The surface that this binder covers is a long, largely hydrophobic stretch of the helices of the flagellar protein FliJ from Lactobacillus. Leucines, methionines and tyrosines line it, with polar side chains among them. The binder is a helical minibinder of 63 residues.

Target sequence: MKEEKQDELKRKIKLKQEELEDEYYAKRKEFSEKLDLFSQTNHDLSQMYNELNFNAHQALKEMQSEPEYFTSAEQINQQLQSMNYEVYQTKRRKLLNEWEEYEEDYRKQKRNLEDDLDSIRRMKDGY

Starting binder sequence: MNNLIDEIEKLIDESDSPKILKIAIEWLEAGIRFIDAFIEDDPDSKKAKKRIKELIKKAKKKL

Modelled complex:
Amino acid sequence: MKEEKQDELKRKIKLKQEELEDEYYAKRKEFSEKLDLFSQTNHDLSQMYNELNFNAHQALKEMQSEPEYFTSAEQINQQLQSMNYEVYQTKRRKLLNEWEEYEEDYRKQKRNLEDDLDSIRRMKDGY
Amino acid sequence: MNNLIDEIEKLIDESDSPKILKIAIEWLEAGIRFIDAFIEDDPDSKKAKKRIKELIKKAKKKL
Repeated sequence: MKEEKQDELKRKIKLKQEELEDEYYAKRKEFSEKLDLFSQTNHDLSQMYNELNFNAHQALKEMQSEPEYFTSAEQINQQLQSMNYEVYQTKRRKLLNEWEEYEEDYRKQKRNLEDDLDSIRRMKDGY
Repeated sequence: MNNLIDEIEKLIDESDSPKILKIAIEWLEAGIRFIDAFIEDDPDSKKAKKRIKELIKKAKKKL
């Protein structure tokens, strides 16, 4: 009866360990996919800004535009690219920090479940 | 962001060229894509998008 109750507790803890590991790998996959999406979005927008800059210069050249329009177009494109990069880096850092916080919490939960299991083993062995 | 929008608005106001107006529209549309991709939907970002959309309408009207 006492051994059967201890075996039931062990089974519950091992089930929780399995659920925790399943959650960890699902979250790791979500994080990796989100990080990849940020990187791809930044790459796509960077390519778009380069194409817009090229198109702007071609149009201004064909119009034989004054130097003021070329300077304005260059400044606008540089501001777009700078804003994009700075926000992308900020968002990327925030995502990495959120993952680090989750991973720390995961490690704590993992240790707590291992300690619970060791506690039951000590009770069974007469500790 | 407002400084960038101000510069594009100045370009739209100063030019009647269809090529320059189309470039300005492309930059404004890129701004919306940037906000949608990276900026949280808050009152400042909603205000910026609204202003960008109004400028797109203004540039298209001049075309």

At the start, the binder's first helix lies against target Y69, I76, Q79 and L80. Its second helix runs from target A59 and M63, past L52 and M48, to V87, Y88 and K91. Each mutant is made from the best design so far and compared with it. All structures and changes in binding described here are a model's predictions, not experimental observations.

## Mutant 1: E7L

E7L is evaluated for its effect on binding, and the prediction is neutral. In the first helix, binder E7 rests against target I76, and leucine does the same. A hydrophobic side chain might seem a better partner for isoleucine, but this one finds no additional target residue. Glutamate stays.

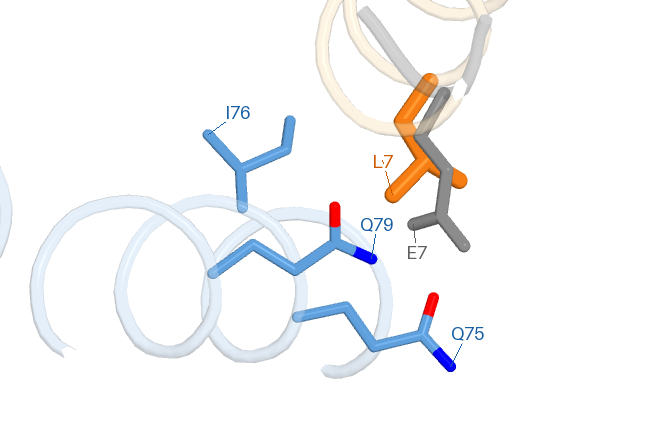
E7L beside target Q75, I76 and Q79, with the old side chain in gray, the new one in orange and target residues in blue. Only one of the repeated predictions is pictured each time, with dashes for its possible hydrogen bonds; the text counts only contacts that most of the models share.

## Mutant 2: K19R

In the modelled complex, the K19R variant binds about as favorably as the best design so far. Binder K19, early in the second helix, touches target A59 and M63 and forms a salt bridge with E62. Arginine, also long and positive, reproduces all of this, and the mutation is not kept.

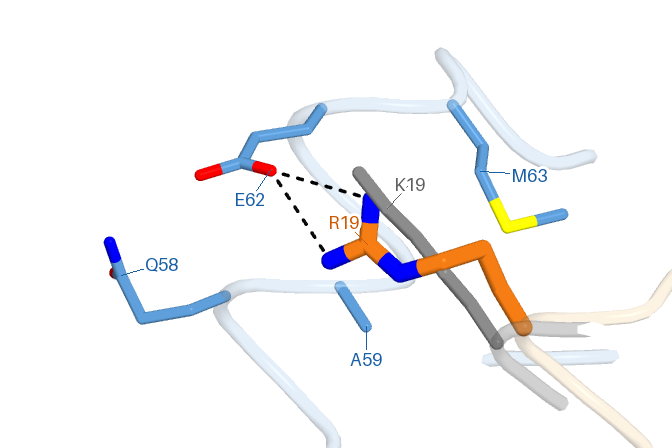
K19R with target Q58, A59, E62 and M63.

## Mutant 3: K19T

With K19T in place, the binder is predicted to hold the target more tightly. Threonine keeps the contacts with target A59 and M63 but gives up the salt bridge to E62, while binder I20 loses touch with M63. Lost contacts do not explain a gain, though a compact side chain may fit here more easily than a long, flexible one. K19T is carried forward.

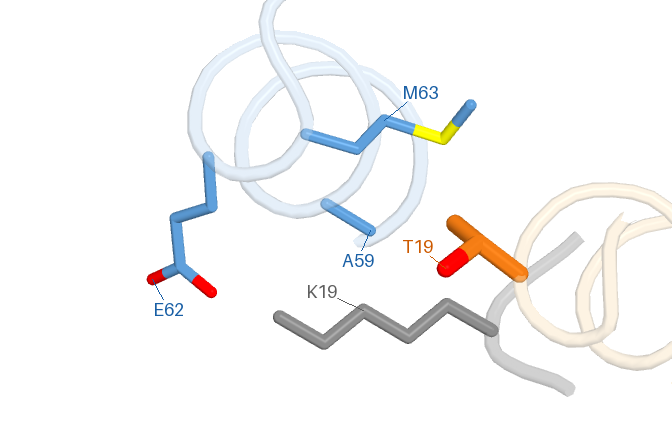
K19T with target A59, E62 and M63.

## Mutant 4: E26Y

E26Y is a predicted step back from the best design so far. Binder E26, in the second helix, lies against target L52, and tyrosine reaches nothing further. Elsewhere, a hydrogen bond that binder E7 now makes to target Q79 disappears. The rigid ring may be awkward to accommodate, and E26 is retained.

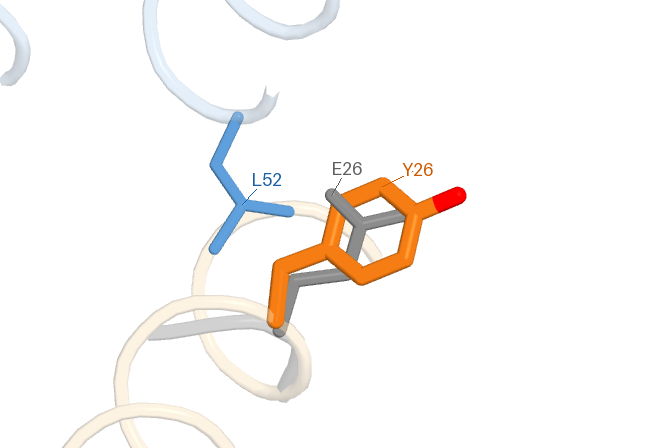
E26Y next to target L52.

## Mutant 5: F34A

F34A is predicted to leave binding about unchanged. The ring of binder F34, in the second helix, covers target M83, N84 and V87, whereas alanine only grazes L45, Y49 and N84. Binder L4 gains a contact with target M83, but it is unclear why losing the ring costs so little. F34 stays.

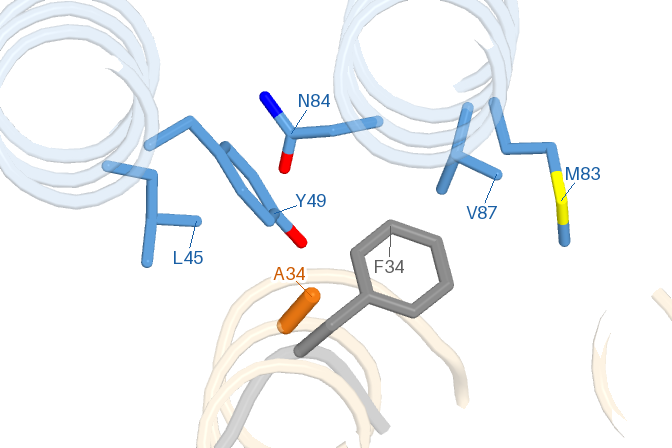
F34A among target L45, Y49, M83, N84 and V87.

## Mutant 6: E7M

For E7M, the computed effect on binding is favorable. Methionine trades the glutamate's hydrogen bond with target Q79 for packing across Q75, I76 and Q79. Binder L4, L11 and I20 also gain contacts with target M83, S72 and M63, respectively, although L4 leaves Q79 and binder W27 leaves L80.

Since leucine made no difference here earlier, hydrophobicity alone seems insufficient, and methionine's reach and flexibility probably matter. E7M joins K19T in the best design so far.

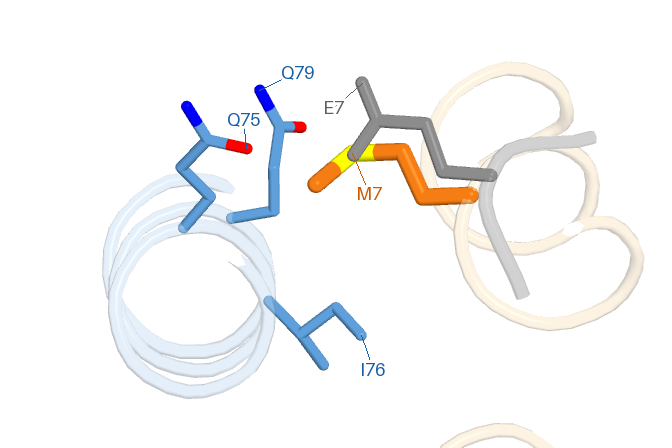
E7M with target Q75, I76 and Q79.

## Mutant 7: A30K

In the model, the A30K variant binds far less favorably than the best design so far. Binder A30, in the second helix, sits against target Y49. Lysine lies on M48 and L52 instead, and binder R33 loses its contact with M48. A long, charged side chain probably suits this close, hydrophobic spot poorly, so alanine stays.

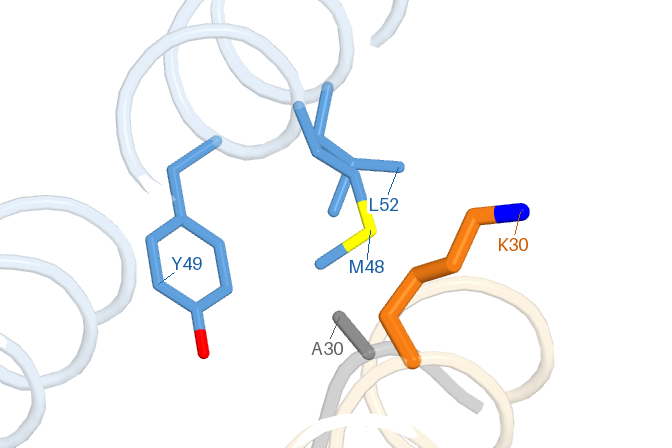
A30K with target M48, Y49 and L52.

## Mutant 8: A30M

Once A30M is made, the binder is expected to hold the target more loosely. Methionine keeps target Y49 and adds M48 and L52, but binder L4, L11 and I39 lose their contacts with target M83, S72 and V87, respectively. Even without a charge, extra bulk here appears to disturb packing elsewhere. The mutation is dropped.

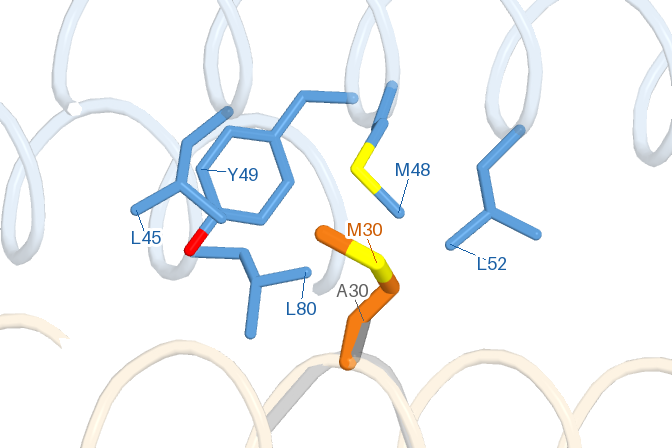
A30M with target L45, M48, Y49, L52 and L80.

## Mutant 9: F34N

F34N is a large predicted regression from the best design so far. Asparagine touches target L45 and N84 and hydrogen-bonds to N84, but abandons the phenylalanine's contacts with M83 and V87. Alanine was tolerated here, so lost bulk is unlikely to be the whole cause. More plausibly, one hydrogen bond does not repay placing a polar amide among hydrophobic neighbors. F34 remains.

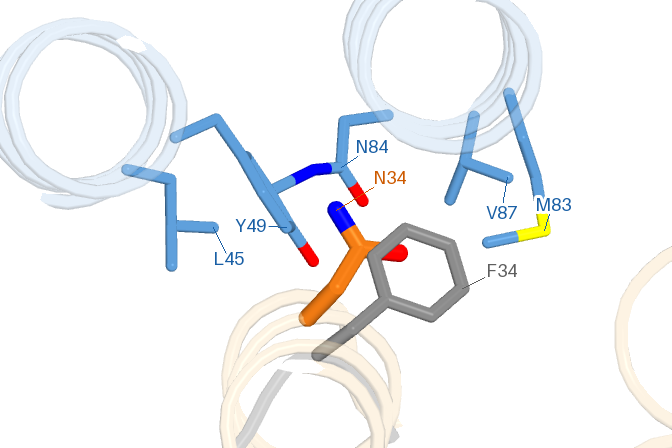
F34N among target L45, Y49, M83, N84 and V87.

## Mutant 10: T19Y

T19Y is predicted to weaken binding greatly. Tyrosine touches target A59 and M63, just as threonine does. At the far end of the same helix, however, binder F38 loses packing against target V87 and K91, and binder I39 loses V87. The large ring may shift how the whole helix sits, and T19 is kept.

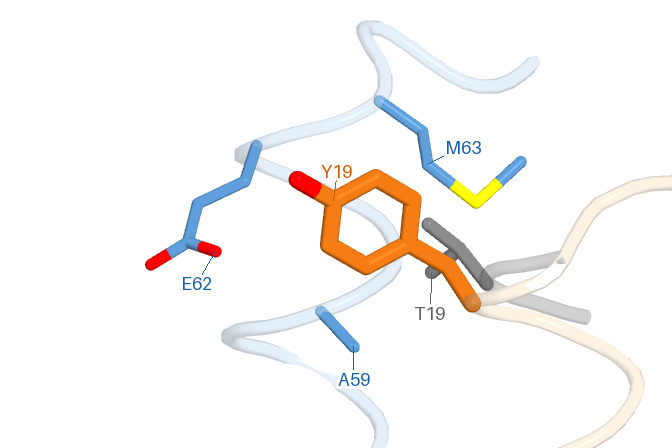
T19Y with target A59, E62 and M63.

## Mutant 11: T19M

The predicted effect of T19M on binding is strongly unfavorable. Methionine also meets target A59 and M63, while contacts shift elsewhere: binder W27 gains target L52 and L80, but binder L11 loses S72 and binder I23 loses L60. Lysine, arginine, tyrosine and methionine all compare poorly with threonine, which suggests a preference for a short side chain. T19 stays.

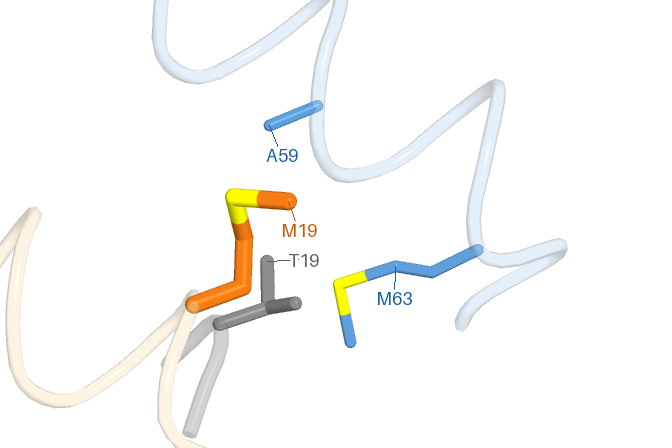
T19M with target A59 and M63.

## Mutant 12: E26R

The modelled E26R variant binds about as well as the best design so far. Arginine rests on target L52 as glutamate does. Reversing the charge has little effect, so this contact probably depends on the carbon stem of the side chain more than on its tip. The mutation is not adopted.

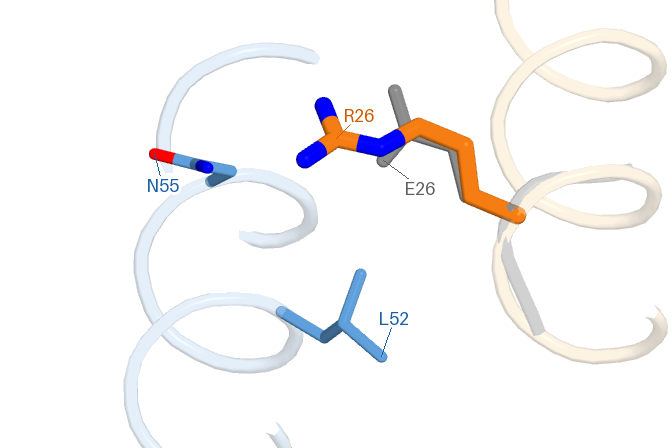
E26R with target L52 and N55.

## Mutant 13: F38W

With F38W, the binder is predicted to grip the target much more tightly. Binder F38, in the second helix, contacts target T41, N42, L45, V87, Y88 and K91. Tryptophan keeps these partners, reaches the target's own F38 and forms a hydrogen bond with N84, while the backbone hydrogen bond to K91 is lost. Elsewhere, binder A30 gains target L80 and binder I39 loses V87.

The larger indole ring probably fills this broad site better, and it carries an NH donor that phenylalanine lacks. F38W is carried forward with E7M and K19T.

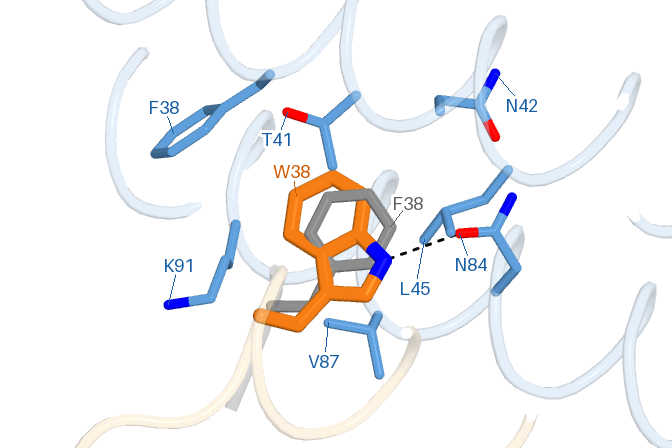
Binder F38W with target F38, T41, N42, L45, N84, V87 and K91.

## Mutant 14: A30I

A30I is a computed setback relative to the best design so far. Binder A30 now touches target Y49 and L80. Isoleucine keeps Y49 and adds M48 and L52, but loses L80. As with lysine and methionine, a larger side chain does worse, suggesting that the helix needs to approach the target closely here. Alanine is retained.

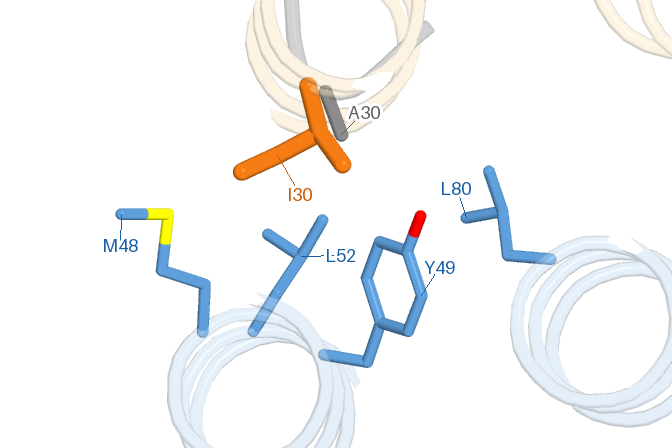
A30I with target M48, Y49, L52 and L80.

## Mutant 15: W27F

W27F is predicted to make little difference to binding. Binder W27, in the second helix, lies against target A73 and I76. Phenylalanine keeps both and adds L52, while binder L11 loses target S72. Either aromatic ring seems adequate for this hydrophobic patch, and W27 stays.

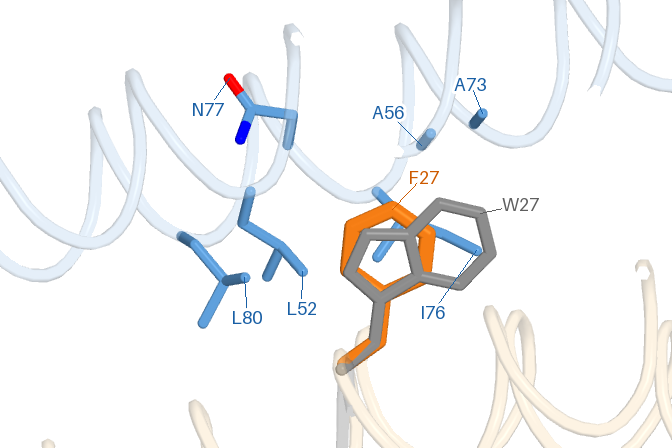
W27F with target L52, A56, A73, I76, N77 and L80.

## Mutant 16: I12V

For I12V, the binding prediction is neutral. Neither isoleucine nor valine makes a lasting contact with the target from this position in the binder's first helix. Trimming one carbon away from the interface would be expected to matter little, and I12 is kept.

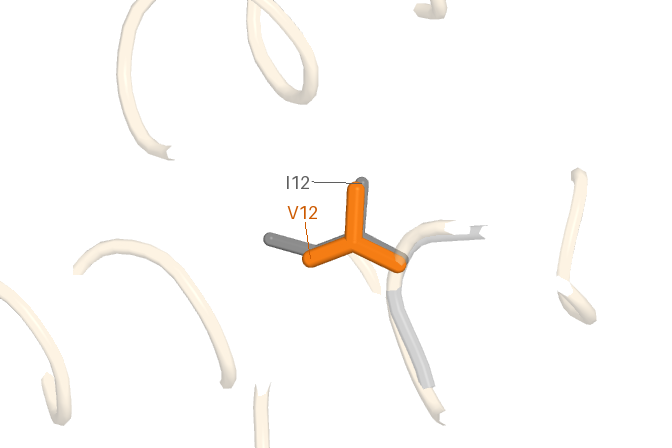
I12V, with no target residue close enough to be drawn.

## Mutant 17: L11A

In the computed complex, the L11A variant binds less favorably than the best design so far. Binder L11, in the first helix, rests on target Y69 and S72, and alanine keeps neither contact. Binder M7 also loses target Q79, and binder A30 loses L80. Leucine probably supplies hydrophobic packing that helps seat its neighbors too, and it stays.

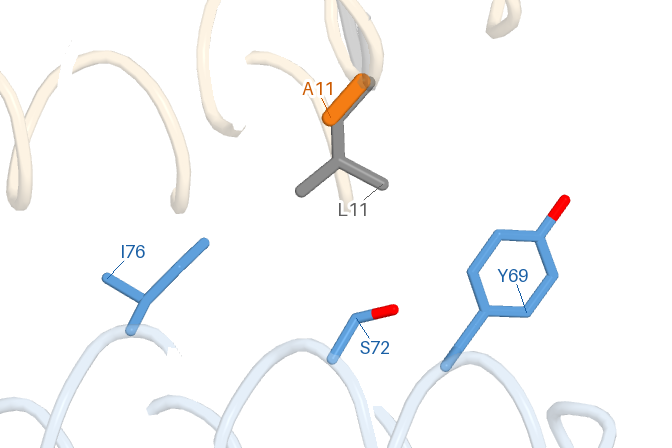
L11A with target Y69, S72 and I76.

## Mutant 18: E26Q

With E26Q in place, the binder is expected to bind much as before. Glutamine keeps the shape of glutamate, removes its charge and preserves the contact with target L52. Negative, positive and neutral flexible side chains thus behave alike here, and only tyrosine did worse. E26 remains.

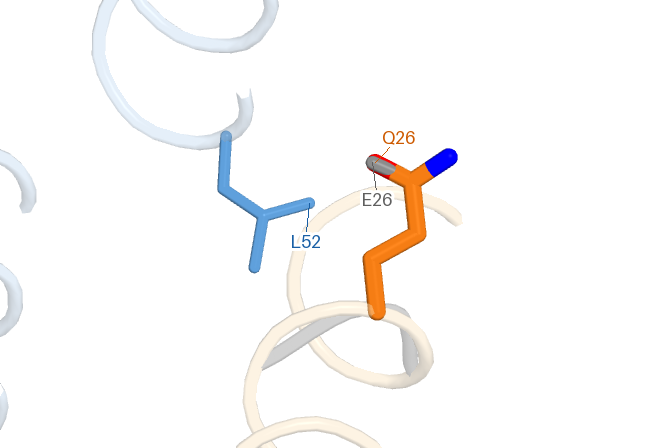
E26Q next to target L52.

## Mutant 19: G31A

G31A brings no clear predicted change from the best design so far. Binder G31, in the second helix, only brushes target L80, as does alanine. Alanine generally favors a helix more than glycine does, but its methyl group adds no real packing here. The mutation is not kept.

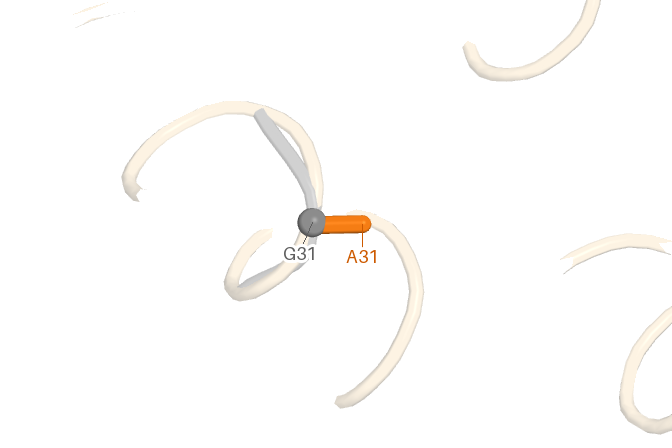
G31A, with no target residue near enough to be shown.

## What the target asks of a binder

The best design overall carries E7M, K19T and F38W. It is predicted to bind far better than the starting design, and its interface is modelled with confidence.

Final binder sequence: MNNLIDMIEKLIDESDSPTILKIAIEWLEAGIRFIDAWIEDDPDSKKAKKRIKELIKKAKKKL

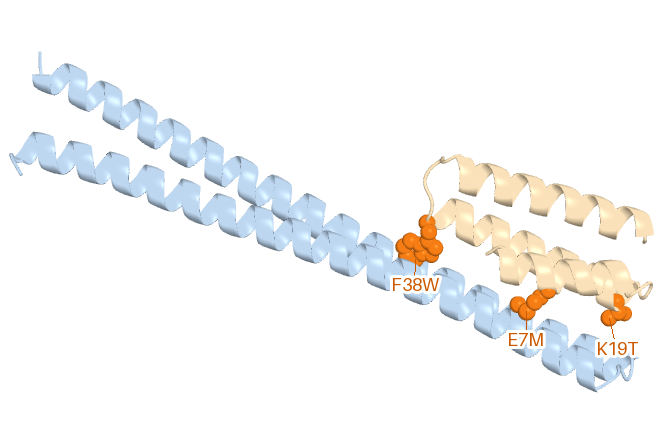
The whole final complex, with the target in pale blue, the binder in pale orange and the side chains that differ from the start as orange spheres.

The predictions favor a large aromatic anchor at binder position 38, where tryptophan spans the target's surface from T41 and L45 to V87 and K91 and hydrogen-bonds to N84. On the first helix, they favor a flexible methionine at position 7, lying across target Q75, I76 and Q79, and leucine at position 11, against Y69 and S72. Binder L4, I8, I20 and I23 add hydrophobic contacts, although they were never varied.

Small side chains are favored at two binder positions: threonine at 19, facing target A59 and M63, and alanine at 30, facing Y49 and L80. There is more freedom at 27, which accepts either tryptophan or phenylalanine, at 34, which accepts phenylalanine or alanine, and at 26, where charge seems unimportant.

The predictions argue against long or bulky residues at binder positions 19 and 30, tyrosine at 26, asparagine at 34 and shortening L11 to alanine. Throughout, fit appears to count for more than an added contact or a salt bridge does by itself.